Researcher: The surface this antibody Fv covers on its target, a PWWP domain-containing protein from Euteleostomi, is an aromatic-rich loop and the strands beside it.

The target sequence: SSHSECSSTETFDLPPPGDPPSSSSAPPPAPPSSFSVFSKSVSKCLLPDGRTVCVGDIVWAKIYGFPWWPARVLGITVARRGDTGLAVRQEARVSWFGSPTTSFLPLAQLSPFLETFQSRFDKKRKGPYRRAIAEAASAAKQLTPEVRALLTQFET

The starting binder: VH: EVQLVESGGGLVQPGGSLRLSCAASGFTGTFTASHWVRQAPGKGLEWVASILQQLGATSYADSVKGRFTISADTSKNTAYLQMNSLRAEDTAVYYCARSPLASSRRPQDAPFEYWGQGTLVTVSS VL: DIQMTQSPSSLSASVGDRVTITCRASQSINKALAWYQQKPGKAPKLLIYSASTLASGVPSRFSGSRSGTDFTLTISSLQPEDFATYYCQQTYSDLYTFGQGTKVEIK

Predicted complex (target, then binder):
Amino acid sequence: SSHSECSSTETFDLPPPGDPPSSSSAPPPAPPSSFSVFSKSVSKCLLPDGRTVCVGDIVWAKIYGFPWWPARVLGITVARRGDTGLAVRQEARVSWFGSPTTSFLPLAQLSPFLETFQSRFDKKRKGPYRRAIAEAASAAKQLTPEVRALLTQFET
Amino acid sequence: EVQLVESGGGLVQPGGSLRLSCAASGFTGTFTASHWVRQAPGKGLEWVASILQQLGATSYADSVKGRFTISADTSKNTAYLQMNSLRAEDTAVYYCARSPLASSRRPQDAPFEYWGQGTLVTVSS
Amino acid sequence: DIQMTQSPSSLSASVGDRVTITCRASQSINKALAWYQQKPGKAPKLLIYSASTLASGVPSRFSGSRSGTDFTLTISSLQPEDFATYYCQQTYSDLYTFGQGTKVEIK
Repeated sequence: SSHSECSSTETFDLPPPGDPPSSSSAPPPAPPSSFSVFSKSVSKCLLPDGRTVCVGDIVWAKIYGFPWWPARVLGITVARRGDTGLAVRQEARVSWFGSPTTSFLPLAQLSPFLETFQSRFDKKRKGPYRRAIAEAASAAKQLTPEVRALLTQFET
Repeated sequence: EVQLVESGGGLVQPGGSLRLSCAASGFTGTFTASHWVRQAPGKGLEWVASILQQLGATSYADSVKGRFTISADTSKNTAYLQMNSLRAEDTAVYYCARSPLASSRRPQDAPFEYWGQGTLVTVSS
Repeated sequence: DIQMTQSPSSLSASVGDRVTITCRASQSINKALAWYQQKPGKAPKLLIYSASTLASGVPSRFSGSRSGTDFTLTISSLQPEDFATYYCQQTYSDLYTFGQGTKVEIK
């Protein structure tokens, strides 16, 4: 089945708030300058490898020092300089499989789940990782034969 | 003020067990990692184990895999290291450390930003 | 595993000297490298993370740099309180590794 949330139409309307109300942590510091930065939600964006990521997609997400871990993209935000229009930050909000937590990660730290499965998947890792992988595979629905074979070996 | 306090060290015979605790206070973030690092007398730092609390993701140095278990209790803001089948080469000061992943908006390293003062574990006949 | 080769193992320098310590990773770790200072009898203290970002409260005489897999900690003007052992650490892999340390002695 198709996932209509990857349609060609961007859907936005509101800039995100300047400061998230639920966080005392500052966003990453902007360079010292007197320009404004404006954020906009988008339904899709390019990853560094040229592949498209859409809201609703399942991805591998990387926090350095930890394994690539499956997550679902809940939203994508592009921040641009008001004076130049150049993108200064491209982020996704992701929901982690196997945990009720969410995080904001740069698009550079995402990788498409099925398409990069062989390179990101760690067949030796156990515990909560196994549950997270199983949940992500179920959510992805249309597994490729290569991914299905790897998961069959992992489950044995 | 952020503080980490280790406890549970002591003298133990080879083959024995100890459980180390690391009580944390002053942390306000919701996405954190806890680590154990050891230092044998006169030697350098050796990473032992880590846990990313919100995911339950754990990792272990090869020298301790199968013998040590890291865990965390978020309700008590405490991390643990269960050490079984102890050997003489496990003798060290054990530090706990924390990486508050304070900003999740950019890729963050997990640097060991906060450290306790260590607890001594001696494994000797 | 990613090996971190740190050099020199020790050095002596005078107050005011520029001191450079290097660390080489056995494979790419992007910028995921931290530097720590440890004084005798004390826990390590984070100086630098992400190769070049100064941790909070660390004096500006400390700096870090990266060229490929080669990383450098520089103390621009050595102070008496900088007597310590310094460690690099890769923070890219979930199998963290430290360099073997560099002992800095003040003449």

Modeller: Every structure and change in binding here is computed, not measured. H: and L: mark the binder's heavy and light chains, each numbered sequentially; target residues have no prefix. Initially, CDR-H1 and CDR-H2 cover I63, F66, W69 and W96, while the light chain holds Y64 and G65.

Researcher: Help me understand how H:R105L/H:D109K/L:N30S/L:D94K affects recognition. In CDR-H3, H:R105 has no stable contact and H:D109 grazes Y64. L:N30 hydrogen-bonds to Y64, and L:D94 lies against F66 and pairs with R125.

Modeller: Predicted recognition suffers badly, and no reliable binding mode emerges. Lysine at L:94 would turn attraction to R125 into repulsion, and serine may be too short to reach Y64, but the mutations' effects cannot be separated.

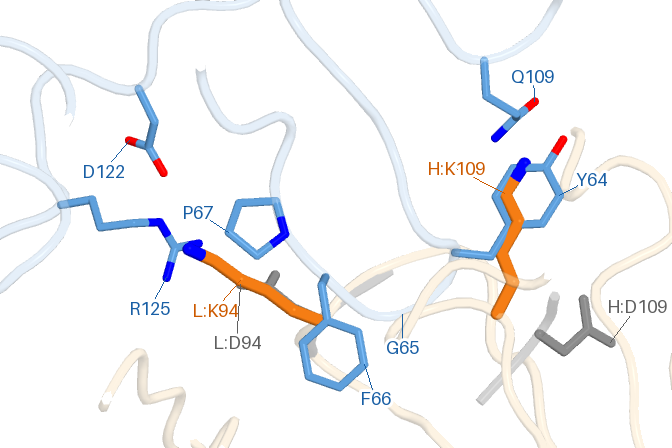
L:D94K and H:D109K are overlaid near Y64, F66 and R125, with old side chains gray, new ones orange and target residues blue. In every panel, a dashed line is a polar contact in that particular model; the text counts only contacts that most of the models share.

Researcher: Does H:F31T/H:L55I/H:A57V/L:S93L impair binding? H:F31 rests on I63, W96 and T101, H:L55 on W69 and W96, and H:A57 on W69. L:S93 only brushes G65.

Modeller: Yes, predicted binding is severely impaired, leaving the placement uncertain. Threonine gives up a broad aromatic surface, while isoleucine and valine branch close to the backbone and may fit poorly against the tryptophans.

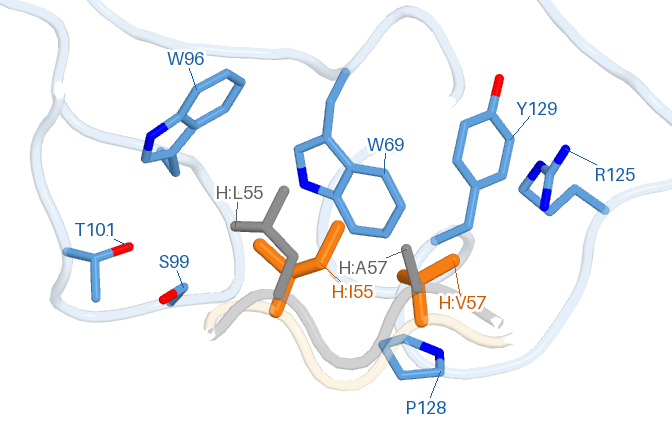
H:L55I and H:A57V are overlaid near W69 and W96.

Researcher: Would swapping the running best for H:L55A/H:T58D/H:R105K/L:Y96A improve our hit? H:L55 covers the tryptophans, H:T58 makes a backbone hydrogen bond to R125, H:R105 is free, and L:Y96 packs against G65 and hydrogen-bonds to its backbone.

Modeller: No, it is a large predicted setback, without a dependable complex. The alanines remove hydrophobic bulk and a hydrogen-bonding hydroxyl, which plausibly weakens the grip of both chains.

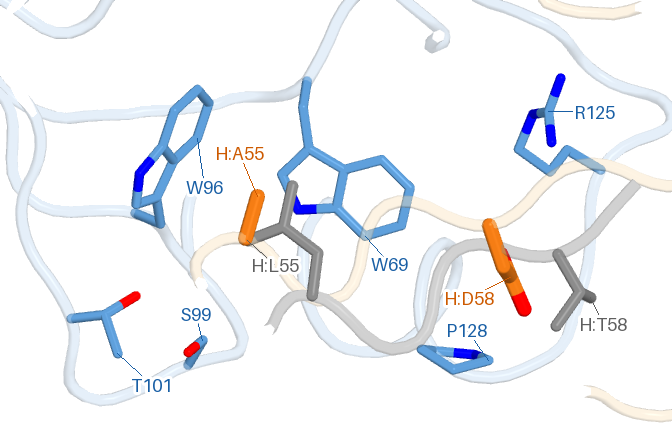
H:L55A and H:T58D are shown with W69, W96 and R125.

Researcher: Is H:A57K alone harmful or helpful to the complex? This CDR-H2 alanine sits against W69.

Modeller: Very harmful in the prediction, which finds no convincing pose. A long, charged lysine probably cannot fit where a methyl group meets the ring, and nearby R125 may repel it.

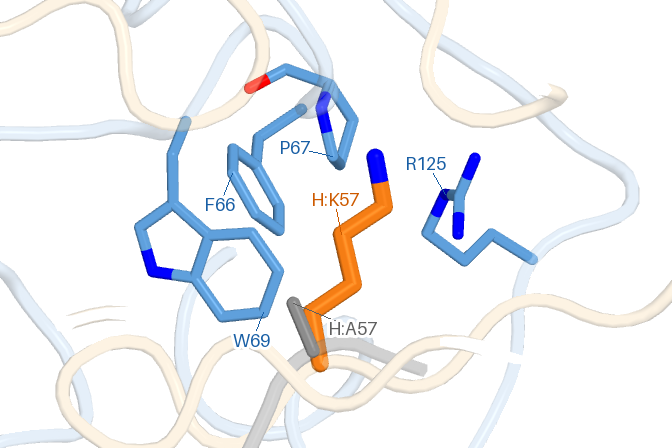
H:A57K is overlaid near F66, P67, W69 and R125.

Researcher: Relative to the running best, is H:S104R a tighter or looser binder? This CDR-H3 serine makes no lasting contact.

Modeller: Tighter, as modelled, so it becomes the running best. The arginine forms a salt bridge with E91 and lies against F104. The binder shifts, bringing H:P107 onto Y64 and H:Q108 onto I63, with a backbone hydrogen bond to Q109. Arginine's reach and charge seem to recruit an unused patch.

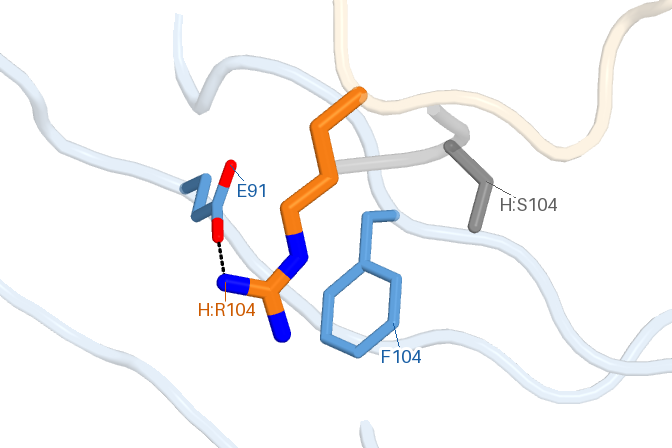
H:S104R is shown in overlay with E91 and F104.

Researcher: What does H:L55Y/H:A57P/H:D109E/L:S93R do to recognition? H:L55 still covers the tryptophans, H:A57 now meets P67 as well as W69, H:D109 lies on Y64, and L:S93 skims G65.

Modeller: Predicted recognition falls sharply, and the binder has no clear placement. Tyrosine may crowd the tryptophans and proline may distort CDR-H2, though neither is isolated here.

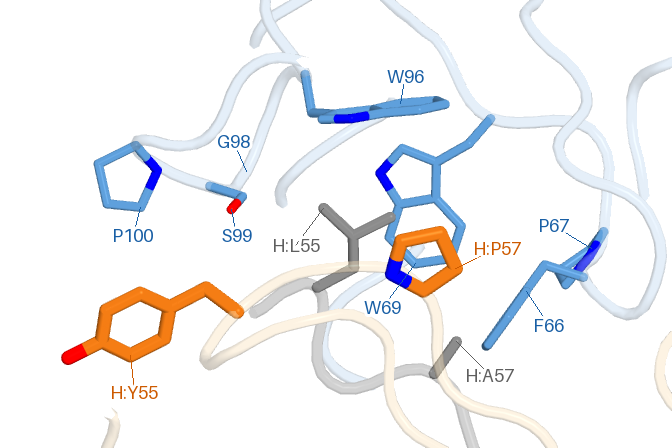
H:L55Y and H:A57P are shown with P67, W69 and W96.

Researcher: Does H:P107G/H:Q108T/H:A110T/L:N30L impair binding? H:P107 rests on Y64. H:Q108 touches I63 and L105 and makes backbone hydrogen bonds with Y64 and Q109. H:A110 grazes Y64 and F66, and L:N30 hydrogen-bonds to Y64.

Modeller: No, predicted binding is left about intact, and the running best stays. In a shifted pose, H:G107 takes over the bond to Q109, H:T110 bonds to the Y64 backbone and meets F66, and L:L30 lies against Y64. However, H:T108 makes only glancing contact, and H:D109 and L:A32 come off Y64. Gains and losses apparently cancel.

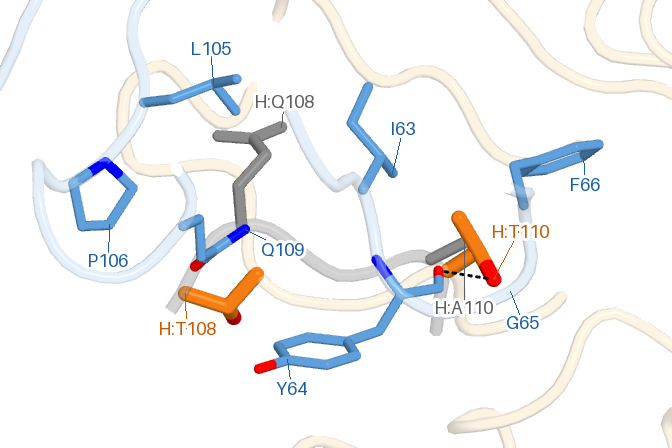
H:Q108T and H:A110T are shown with Y64, F66 and Q109.

Researcher: Would switching to H:P100D/H:Q108T/L:A32V/L:D94T improve our hit? H:P100 has no regular partner, H:Q108 holds I63, Y64, L105 and Q109, L:A32 touches Y64, and L:D94 meets F66 and pairs with R125.

Modeller: Yes, a predicted improvement, and all four are carried forward. H:T108 keeps the backbone bond with Y64 and lies against P106 and Q109. L:V32 stays on Y64, L:T94 trades the salt bridge for packing along G65, F66 and P67, and H:D100 remains free. As the pose shifts, H:Q54 stops packing against T101 and H:R104 leaves E91 and F104, which H:R105 and H:R106 now engage. A closer fit around the loop may explain the gain, but no single mutation can claim it.

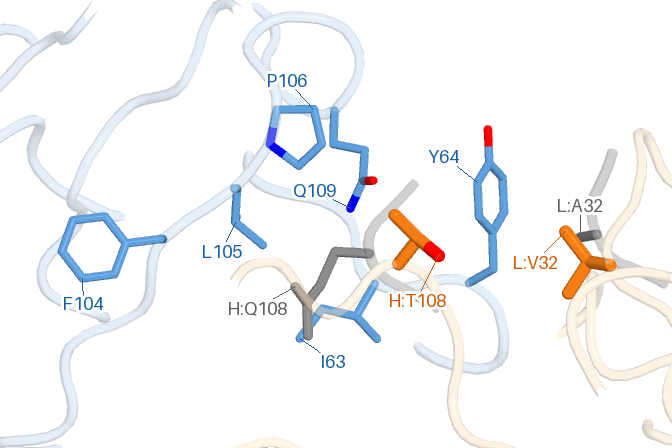
H:Q108T and L:A32V are shown with Y64, P106 and Q109.

Researcher: Is H:A57G/H:T58Y/H:T108L/L:T91A harmful or helpful? H:A57 touches P67 and W69, and H:T108 touches P106 and Q109. The backbones of H:T58, H:T108 and L:T91 hydrogen-bond to R125, Y64 and G65, respectively.

Modeller: Strongly harmful by prediction, with no trustworthy pose. Glycine removes the methyl against W69. Backbone bonds can survive substitution in principle, but new side chains may disturb the loop shapes that align them.

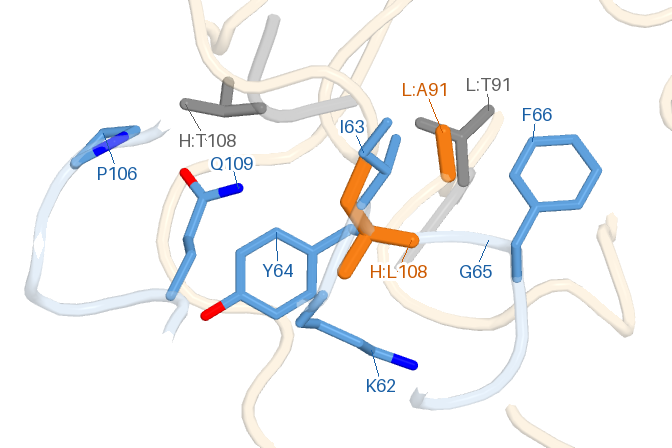
H:T108L and L:T91A are overlaid near Y64, G65, P106 and Q109.

Researcher: Is H:L55V by itself tighter or looser than the running best? The leucine spans W69 and W96.

Modeller: Much looser, the prediction says, and no well-defined complex forms. Valine is hydrophobic too, but shorter and branched nearer the backbone, so this site probably needs leucine's particular reach and shape.

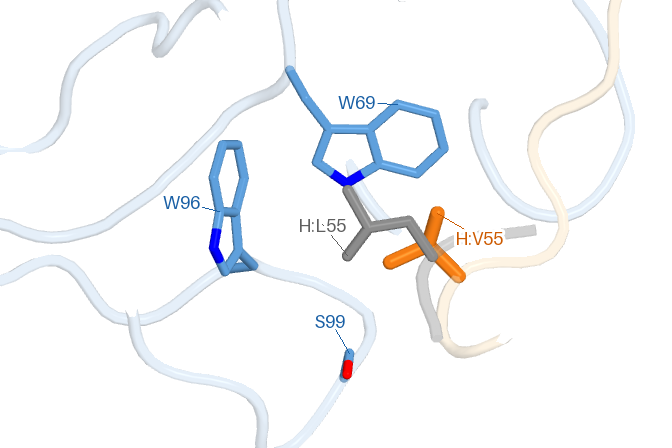
H:L55V is overlaid near W69, W96 and S99.

Researcher: Can you explain the effect of H:L55V/H:A57L/H:L101T/L:T94I on recognition? H:L55 and H:A57 share W69, H:L101 in CDR-H3 rests on I63, and L:T94 lines G65, F66 and P67.

Modeller: Predicted recognition suffers heavily, with the pose unresolved. H:L55V is damaging enough alone, so we learn little about its companions except that together they fail to rescue it.

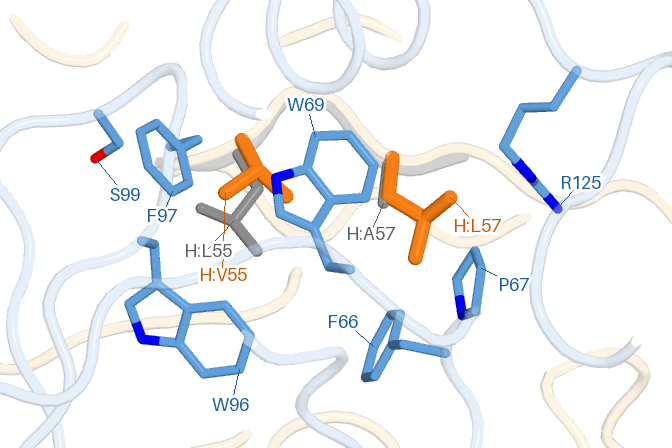
H:L55V and H:A57L are overlaid near P67, W69 and W96.

Researcher: Does H:F31G/H:L55Y/H:G56S/L:S93F impair binding? H:F31 covers I63, W96 and T101, and H:L55 both tryptophans. H:G56 just reaches P128, as L:S93 does G65.

Modeller: Yes, binding is predicted to be greatly impaired, and no credible arrangement appears. Removing the H:F31 ring while enlarging H:55 probably spoils the packing around W96, although the other mutations may contribute.

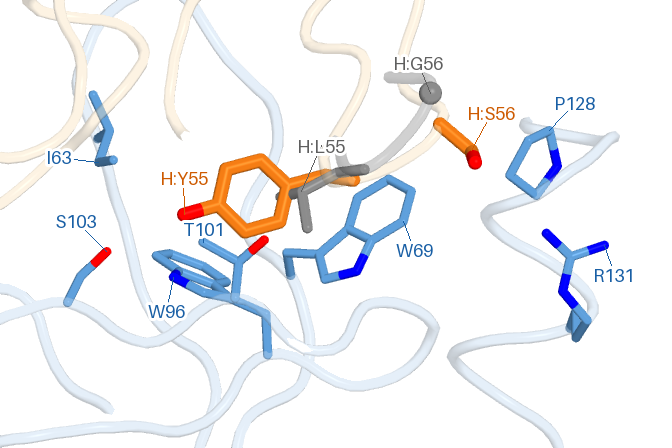
H:L55Y and H:G56S are overlaid near W69, W96 and P128.

Researcher: Would adopting H:G56L improve our hit? The glycine has only that faint contact with P128, in a target helix.

Modeller: No, it is predicted to be a lateral change, so we keep glycine. Leucine settles against P128, but H:R106 loses its packing on F104 and H:T108 on P106. There seems to be room here, with no net reward for filling it.

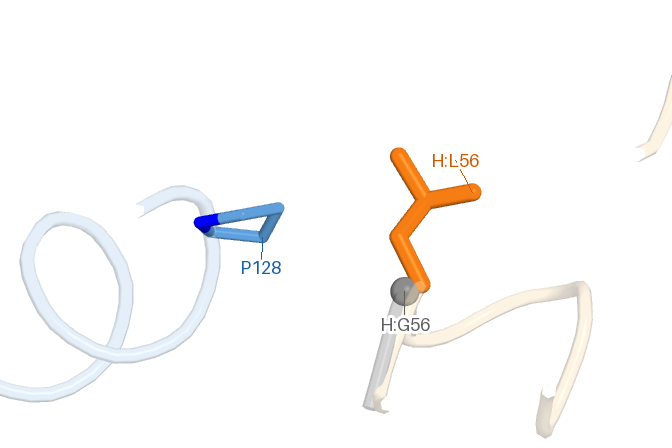
H:G56L is shown with P128.

Researcher: Is H:L55F/H:R105V/H:R106I/L:Y96V harmful or helpful? H:L55 sits on the tryptophans and L:Y96 holds G65. Both arginines pair with E91 and lie against F104, and H:R106 also presses close to the like-charged R89.

Modeller: Markedly harmful, as computed. H:F55 still meets W69 and W96 and adds S99, but the other new residues make no stable contact. The binder shifts, H:S50 gains F66, and contacts with P67, P106 and the G65 backbone are lost. Giving up the salt bridges and the tyrosine's hydrogen bond is a likely cause, so phenylalanine cannot be judged separately.

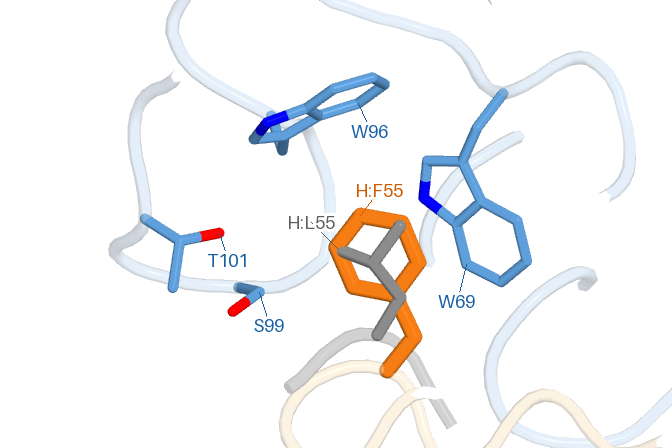
H:L55F is shown with W69, W96 and S99.

Researcher: Is H:D109E/H:F112M/L:K31R/L:Y92D tighter or looser than the running best? H:D109 brushes I63 and Y64, while H:F112 and L:K31 have no steady partners. L:Y92 packs against Y64 and shares a backbone hydrogen bond with G65.

Modeller: Tighter by prediction, making it the running best. H:E109 still only brushes the target, and the other new residues hold no lasting contact. H:S50 and H:A57 gain F66 and H:L52 gains I63, while H:F31 leaves I63 and L:T91 and L:T94 lose their holds on G65. The mutated residues' own contacts do not explain the gain, which may be indirect.

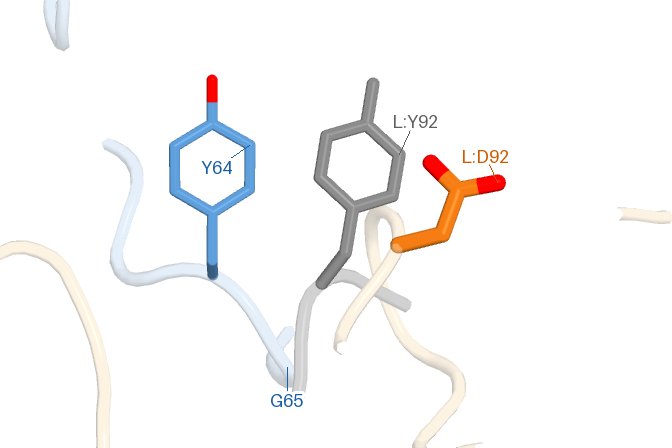
L:Y92D is shown with Y64 and G65.

Researcher: How does H:S50R affect recognition? This CDR-H2 serine now sits against F66.

Modeller: Predicted recognition deteriorates greatly, with no secure pose, so serine stays. Arginine is probably too large, and too costly to bury, where the binder closes around F66.

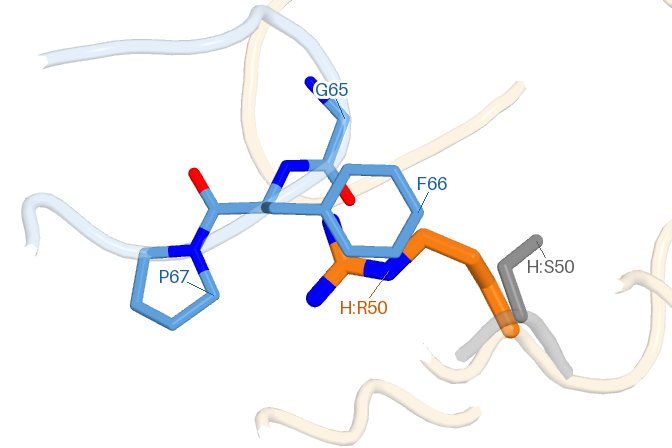
H:S50R is overlaid near G65, F66 and P67.

Researcher: Which design comes out best overall?

Modeller: The one combining H:P100D/H:S104R/H:Q108T/H:D109E/H:F112M with L:K31R/L:A32V/L:Y92D/L:D94T. It is predicted to bind far better than the start, with a confidently modelled interface.

Its sequence: VH: EVQLVESGGGLVQPGGSLRLSCAASGFTGTFTASHWVRQAPGKGLEWVASILQQLGATSYADSVKGRFTISADTSKNTAYLQMNSLRAEDTAVYYCARSDLASRRRPTEAPMEYWGQGTLVTVSS VL: DIQMTQSPSSLSASVGDRVTITCRASQSINRVLAWYQQKPGKAPKLLIYSASTLASGVPSRFSGSRSGTDFTLTISSLQPEDFATYYCQQTDSTLYTFGQGTKVEIK

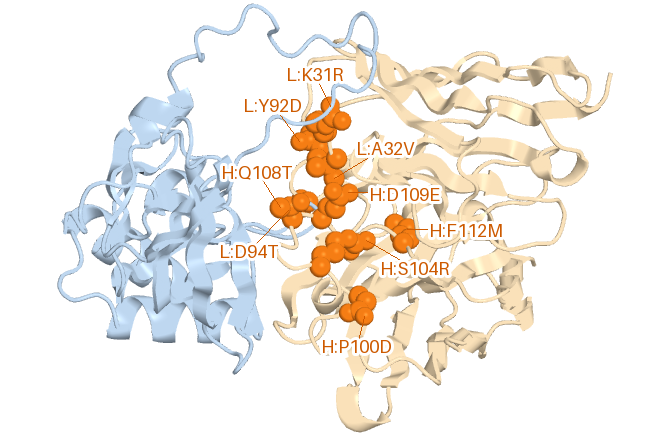
The whole final complex shows the target in pale blue, the binder in pale orange and side chains that differ from the start as orange spheres.

Researcher: What does this target want from a binder?

Modeller: The predictions favor close, size-matched packing on its aromatics: leucine at H:55 across W69 and W96, alanine at H:57, and a small serine at H:50 against F66. H:F31 on W96, and H:L52 and H:L101 on I63, complete the hydrophobic contact, though none is mutated alone.

The loop from K62 to P67 suits compact residues and backbone hydrogen bonds, supplied by H:S59, H:T108 and L:S93, with L:V32 on Y64, L:T94 on F66 and L:Y96 on G65. CDR-H3 arginines are favored toward E91 and F104: H:R104 at first, then H:R105 and H:R106. A salt bridge to R125 appears dispensable.

The predictions argue against long, positively charged side chains at H:50 or H:57 and against shortening H:L55, and they offer no net gain from leucine at H:56.